# Mutating a nanobody against a Bacteroidota cupin

The target is a cupin from Bacteroidota: MQKIKDIKAKDLAPGLTGYYAHGTNMTLGLVEIKAGSNLPLHHHPHEQITYILVGQLDMTIGSEYCPLTAGMYYVIPSNVPHSAVAITDCKVIDVFNPVREDYK

The starting nanobody, numbered sequentially, is: EVQLVESGGGLVQPGRSLTLSCAASGFTYDDDMSGWYRQAPGKQRELVAAIEDDITYYADSVKGRFTISRDNAKNSIYLQMNSLRPEDTALYYCARVYKTEDGHDYEVWGQGTQVTVSS

The two are predicted to dock like this:
């Protein structure tokens, strides 16, 4: 077993740092986001579940505005565009299926 | 400096069509994620349509009526809006995501163009 933050960090965007563990079929990420950081609109073929551990992350998921706070989650279907703005410092769990091979 | 200029808004009757245009300057990237958003009075801004490469997304409320397209030679994206309804009345914004030398993605927004659908 390993601590996820012992994995080499990935610089996703200004203010966004991710740590990713890869299984055979899924990727689990811990993402630390500084307040005010922006994740521009993007999409990917992977289905994603985003779960907020700490803070408030305001997401646009498809055409829906989703102000997510600790304990909340959202399932982002394959190829649905999404973006995010951290209102506070955030810690976020992301789960992907299939594996994010592009993050290896 | 990257700028977006929107055009094509106006007042139209229900059932009519409009084409919105968004021309970019200071930016020549041809596989960017681009989108049209709208915001009606008293509502949150919503993503209406998006395009990256040949992959498109449409909000359910506009599927079959609106079409997003891109013309890389003109560095522009378009929104063809057919069968307009009063509930399509909103300020329409384009946004484009581009990558700078640092390898990160950045968003740029236009100022918006008003579409009003009314008898």
């Amino acid at each position: 077993m390993q601590k996820i933050k012992d994995i080499k960090a990935k610089d996703l965007a200004p203010g966004l740092t991710g740590y990713y563990a890869h299984g055979t079929n899924m990727t689990l990420g811990l993402v630390e986001i500084k307040a005010g950081s922006n994740l521009p609109l993007h999409h990917h073929p992977h289905e994603q579940i985003t779960y907020i551990l700490v803070g408030q992350l305001d997401m646009t998921i498809g055409s829906e505005y989703c102000p997510l706070t600790a304990g909340m989650y959202y399932v982002i279907p394959s190829n649905v565009p999404h973006s995010a703005v951290a209102i506070t410092d955030c810690k976020v769990i992301d789960v992907f299926n299939p594996v994010r091979e592009d993050y290896k | 400096e990257v700028q977006l200029v929107e055009s094509g808004g106006g007042l139209v009757q229900p059932g009519r069509s409009l084409t919105l245009s968004c021309a970019a300057s200071g930016f020549t990237y041809d596989d960017d994620m681009s989108g049209w958003y709208r915001q009606a009075p008293g509502k949150q801004r919503e993503l209406v349509a998006a395009i990256e490469d040949d992959i498109t997304y449409y909000a359910d409320s506009v599927k079959g009526r609106f079409t997003i397209s891109r013309d890389n030679a003109k560095n522009s994206i378009y929104l063809q809006m057919n069968s307009l309804r009063p509930e399509d009345t909103a300020l329409y914004y384009c946004a484009r995501v581009y990558k700078t030398e640092d390898g990160h993605d950045y968003e740029v927004w236009g100022q918006g163009t008003q579409v009003t659908v009314s008898s």

All structures and outcomes here come from computational predictions assessed at the interface, not from measurement.

## Round 1: Y57I

The binder's Tyr57, in CDR2, rests against target Gly62 and Pro81 and hydrogen-bonds to the Ser63 backbone. There is reason to expect that Y57I makes binding much weaker. No reliable complex emerges, perhaps because isoleucine lacks both ring and hydroxyl. The starting sequence remains the working design.

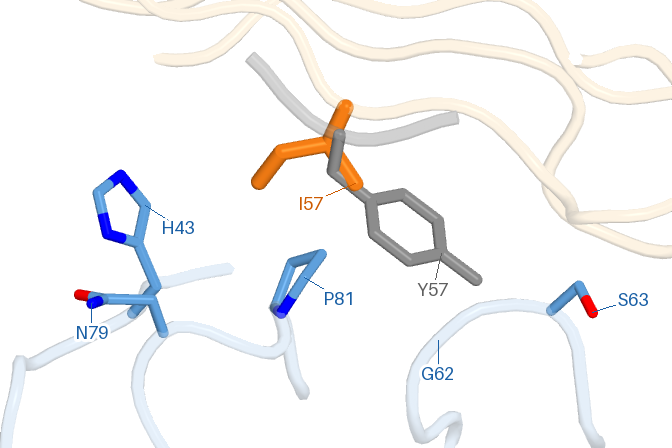
Y57I, with the old side chain gray, the new one orange, and target His43, Gly62, Ser63, Asn79 and Pro81 blue. In every panel, a dashed line is a polar contact in that particular model; the discussion ignores those that don't recur across predictions.

## Round 2: I55A+Y57L+Y106F

Near Tyr57, the binder's Ile55 contacts target His43, while Tyr106 in CDR3 grazes target Pro14 and Pro40. The triple mutant is predicted to stick far worse than the working design. Its placement is uncertain, and no single mutation can be blamed.

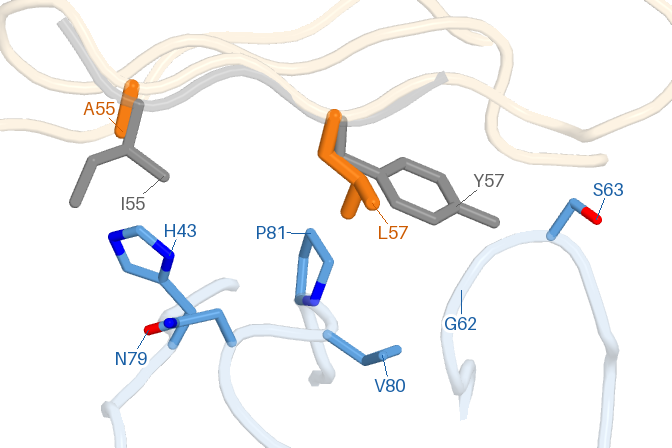
Y57L+I55A, overlaid on the earlier pose near target His43, Ser63 and Pro81.

## Round 3: Y57L

Leucine alone now replaces the tyrosine facing target Gly62, Ser63 and Pro81. Once Y57L is made, the modelled interaction is severely undermined. No dependable pose remains, suggesting that hydrophobic bulk cannot substitute for tyrosine.

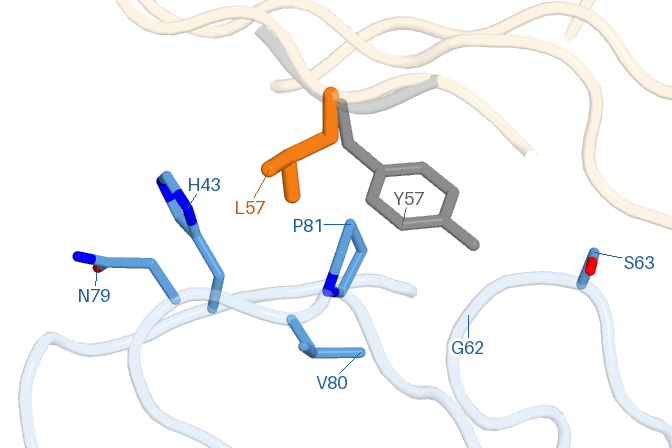
Y57L, overlaid on the earlier pose near target Gly62, Ser63 and Pro81.

## Round 4: E52L+H104A+E107Q

Glu52 in CDR2 hydrogen-bonds to target His43. In CDR3, His104 hydrogen-bonds to target Asp11 and touches Ala13 and Pro14, while Glu107 meets target Pro40 and the Leu41 backbone. The predicted result is a large loss in affinity. The binder cannot be placed reliably, possibly because several polar contacts change together.

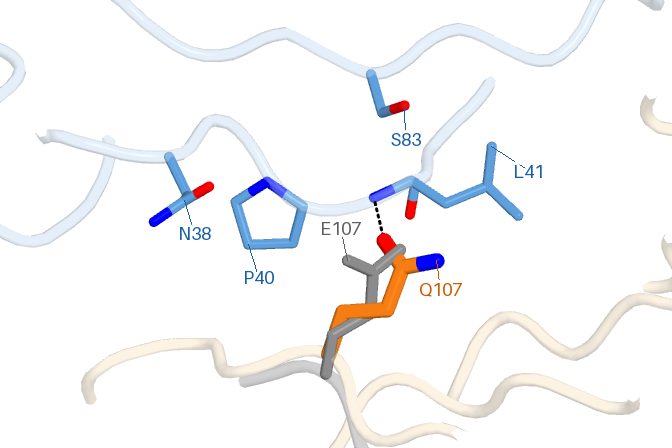
E107Q beside target Asn38, Pro40 and Leu41.

## Round 5: E52S

The binder's Glu52 leans on target His43 as well as hydrogen-bonding to it. There is reason to expect that E52S makes binding much stronger. Serine keeps the bond, and binder Met33, Asp54 and Ile55 gain contacts with target Pro81, His43 and Asn79, respectively. The shorter side chain probably lets its neighbours settle closer. E52S enters the working design.

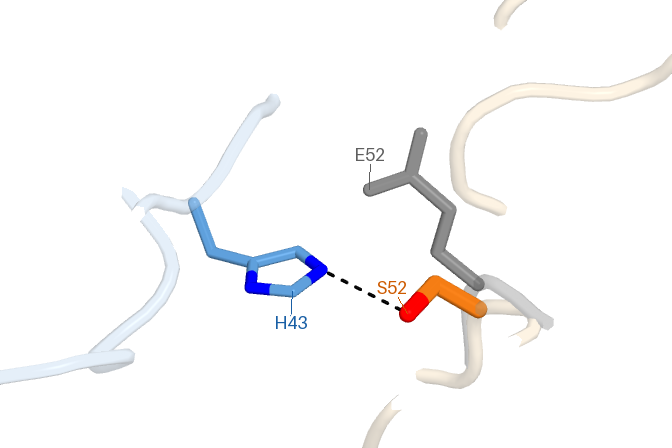
E52S beside target His43.

## Round 6: I55S+Y106F+E107K

Binder Ile55 now contacts target His43, Asn79 and Pro81; binder Tyr106 brushes target Pro14 and Pro40; and binder Glu107 touches that same Pro40. This variant is predicted to stick far worse than the working design. It has no convincing pose, and either lost hydrophobic packing or the charge reversal could contribute.

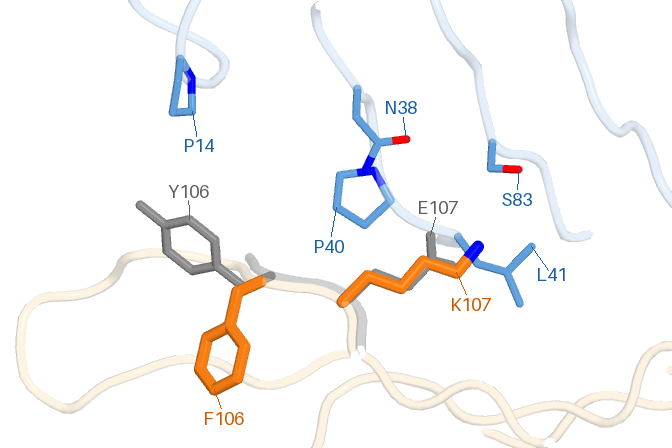
E107K+Y106F, overlaid on the earlier pose near target Pro14, Asn38 and Pro40.

## Round 7: H104R

In the working design, His104 lies against target Ala13 and Pro14. Once H104R is made, the computed interaction is undermined. Arginine forms a salt bridge with target Asp11, and binder Asp105 gains a backbone hydrogen bond to target Leu12. These apparently fail to repay the lost packing.

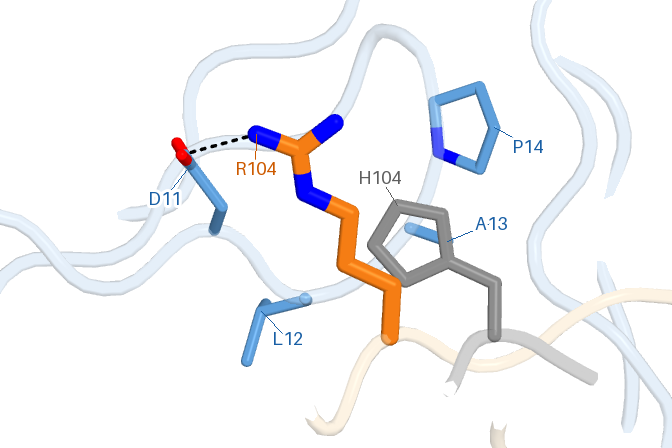
H104R beside target Asp11, Leu12, Ala13 and Pro14.

## Round 8: M33H+V97I

Met33 in CDR1 nestles against target Leu41, His42, His43 and Pro81, and Val97 in CDR3 against target Pro40 and Leu41. The prediction points to a large loss in affinity. No reliable complex forms; this patch may accommodate a rigid, polar ring or added bulk poorly.

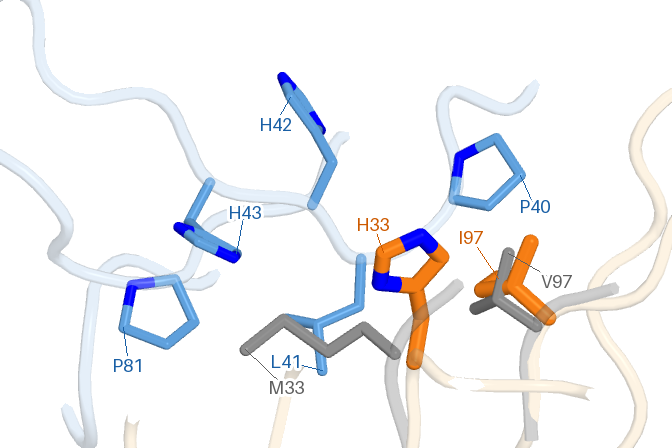
M33H+V97I, overlaid on the earlier pose near target Pro40 to His43 and Pro81.

## Round 9: S52E+Y57W+E107M

Binder Ser52 and Tyr57 hydrogen-bond to target His43 and Ser63, respectively, and binder Glu107 touches target Pro40. These mutations can be expected to weaken binding. Met107 reaches target Leu41, but Trp57 packs without a hydrogen bond. Binder Asp54 and Ile55 lose the contacts gained with serine, plausibly because glutamate returns.

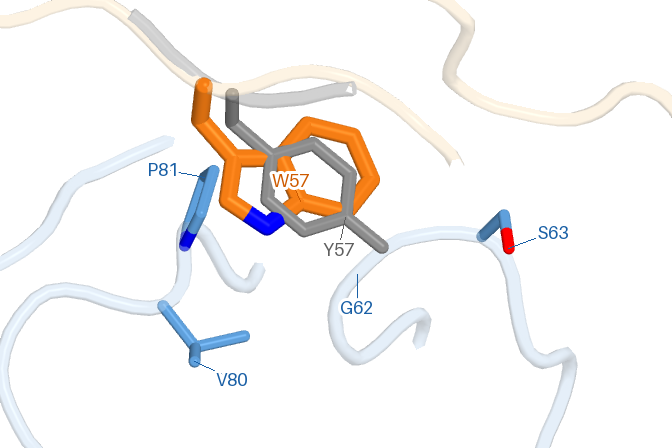
Y57W beside target Gly62, Ser63 and Pro81.

## Round 10: V97I+D105Y

CDR3 residues Val97 and Asp105 both touch target Pro40, and the valine also meets target Leu41. The double mutant is predicted to stick far worse than the working design. The new side chains keep the same partners, so the contacts do not explain the loss.

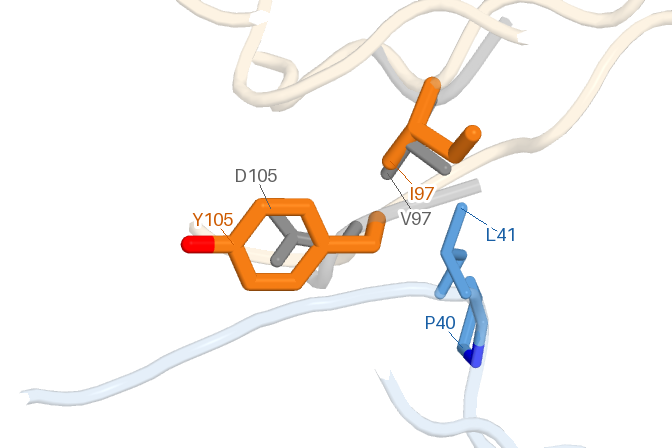
V97I+D105Y beside target Pro40 and Leu41.

## Round 11: H104V+Y106V

Binder His104 covers target Ala13 and Pro14, while binder Tyr106 skims target Pro14 and Pro40. Once both become valine, the modelled interaction is greatly weakened. Val104 retains only target Ala13, and Val106 has no steady partner. Valine seems too short to replace these rings.

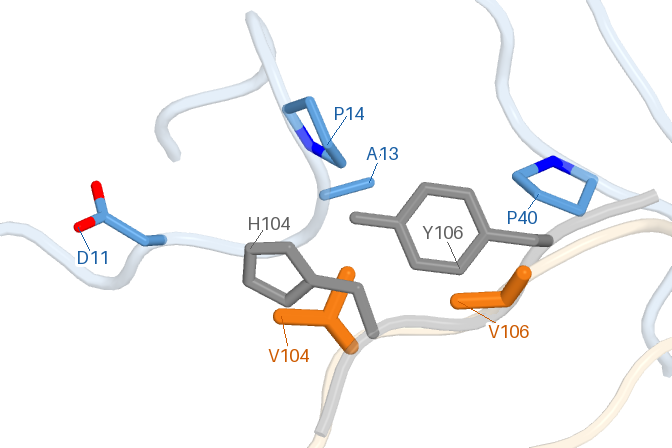
H104V+Y106V beside target Ala13, Pro14 and Pro40.

## Round 12: S52Y

The binder's Ser52 hydrogen-bonds to target His43. The expected effect of S52Y is a large loss in affinity. The pose becomes uncertain, consistent with there being little room for a big side chain here.

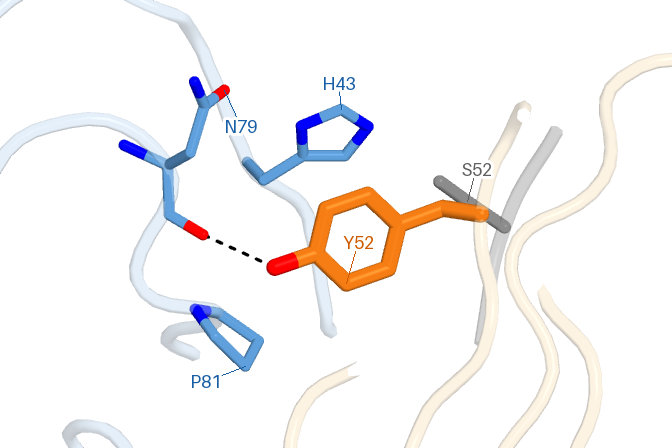
S52Y beside target His43, Asn79 and Pro81.

## Round 13: H104Y+D105M

Binder His104 contacts target Ala13 and Pro14, and its neighbour Asp105 contacts target Pro40. There is reason to expect that H104Y+D105M makes binding stronger. Tyr104 spans target Asp11 to Pro14, while Met105 touches target Pro40 and His42 and pairs its backbone with that of Leu12. Binder Tyr57 and Asp102 add hydrogen bonds to target Ser63 and Lys10, respectively. Broader packing probably helps, though neither mutation is tested alone. Both are carried forward.

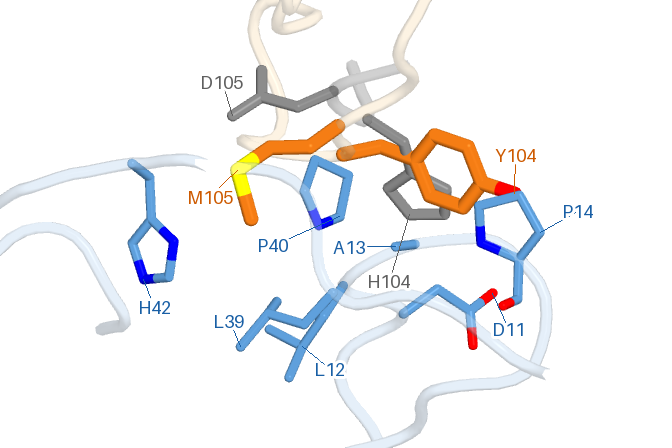
H104Y+D105M, with the binders superposed near target Asp11 to Pro14, Pro40 and His42.

## Round 14: Y57H+Y104W+E107D

Binder Tyr57 hydrogen-bonds to target Ser63, Tyr104 covers target Asp11 to Pro14, and Glu107 touches target Pro40. The mutant is predicted to hold on far less well than the working design. Asp107 gains a hydrogen bond to target Asn38, but His57 no longer bonds to target Ser63 and Trp104 misses target Leu12. These and other losses may outweigh the gain.

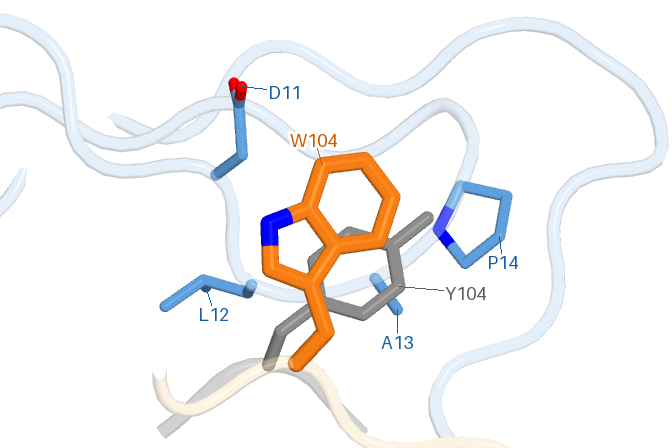
Y104W beside target Asp11, Leu12, Ala13 and Pro14.

## Round 15: Y57N+G103F+E107V

Binder Tyr57 engages target Gly62, Ser63 and Pro81; in CDR3, Gly103 grazes target Leu12 and Glu107 meets target Pro40. Once all three change, the computed interaction is severely undermined. No trustworthy pose results, and earlier rounds suggest that losing Tyr57 could suffice.

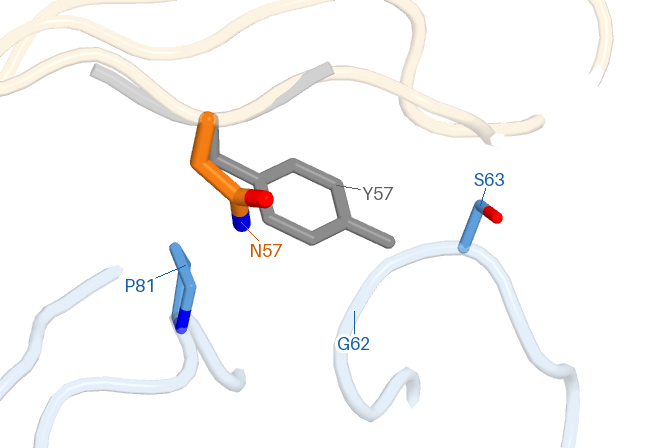
Y57N, overlaid on the earlier pose near target Gly62, Ser63 and Pro81.

## Round 16: Y57W

The binder's Tyr57 combines packing against target Gly62 and Pro81 with hydrogen bonding to Ser63. For Y57W alone, the forecast is a large loss in affinity. Tryptophan preserves the packing but not the bonding, and binder Ser52 loses its hydrogen bond to target His43. An aromatic ring alone appears insufficient.

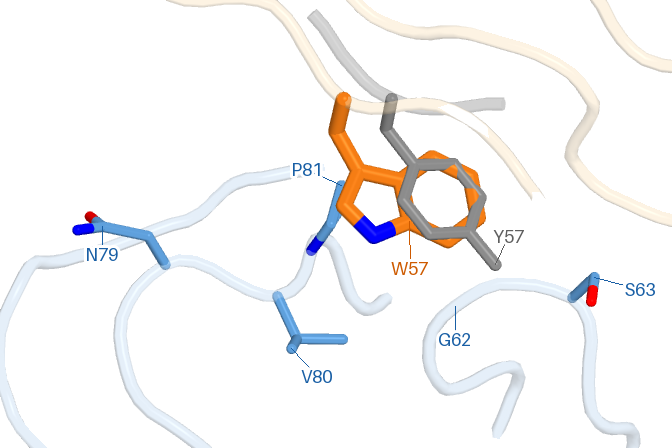
Y57W beside target Gly62, Ser63, Asn79 and Pro81.

## Round 17: D32I+D54E+E107D

Asp32 in CDR1 has no stable target contact, Asp54 in CDR2 touches target His43, and Glu107 in CDR3 touches target Pro40. There is reason to expect that these mutations make binding stronger. Glu54 and Asp107 keep their packing and hydrogen-bond to target His43 and Asn38, respectively, while Ile32 only brushes target Leu41 and His42. Binder Tyr106 settles against target Pro14, although the backbone bonds to target Lys10 and Leu12 disappear. The altered lengths may position the carboxylates better, but the credit cannot be divided. All three mutations are kept.

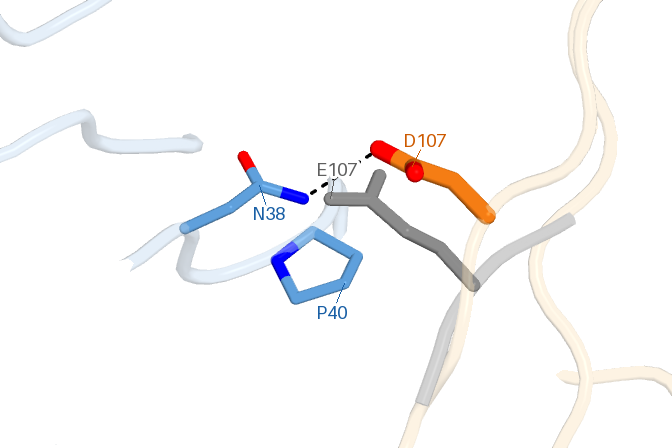
E107D beside target Asn38 and Pro40.

## D32I+E52S+D54E+H104Y+D105M+E107D

The best design overall has a confidently modelled interface and is predicted to bind far better than the start: EVQLVESGGGLVQPGRSLTLSCAASGFTYDDIMSGWYRQAPGKQRELVAAISDEITYYADSVKGRFTISRDNAKNSIYLQMNSLRPEDTALYYCARVYKTEDGYMYDVWGQGTQVTVSS

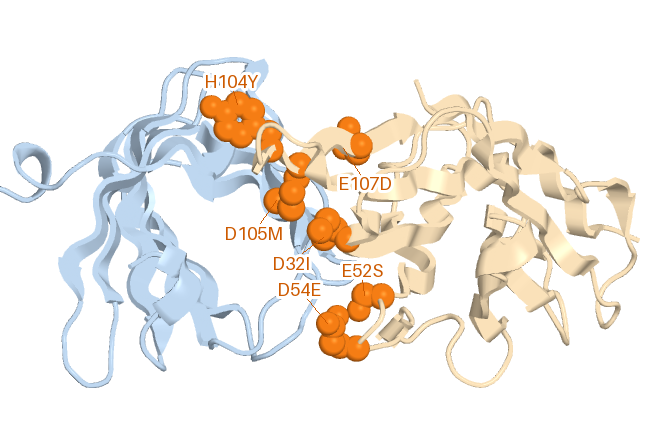
The final complex, with the target pale blue, the binder pale orange and the mutated side chains as orange spheres.

The predictions favor tyrosine at binder position 57, where it both packs against target Gly62 and Pro81 and hydrogen-bonds to the Ser63 backbone. Facing target His43, they favor a small hydrogen-bonding residue at position 52. The binder's hydrophobic Met33, Ile55 and Val97 stay against target Pro40 to His43, although their replacements are tested only in combinations.

In CDR3, the models prefer Tyr104 with Met105, together covering target Asp11, Ala13, Pro14, Pro40 and His42. Binder Glu54 and Asp107, favored as a set with Ile32, supply hydrogen bonds to target His43 and Asn38. The predictions argue against replacing Tyr57, putting a large side chain at position 52, or trading the ring packing at position 104 for a salt bridge.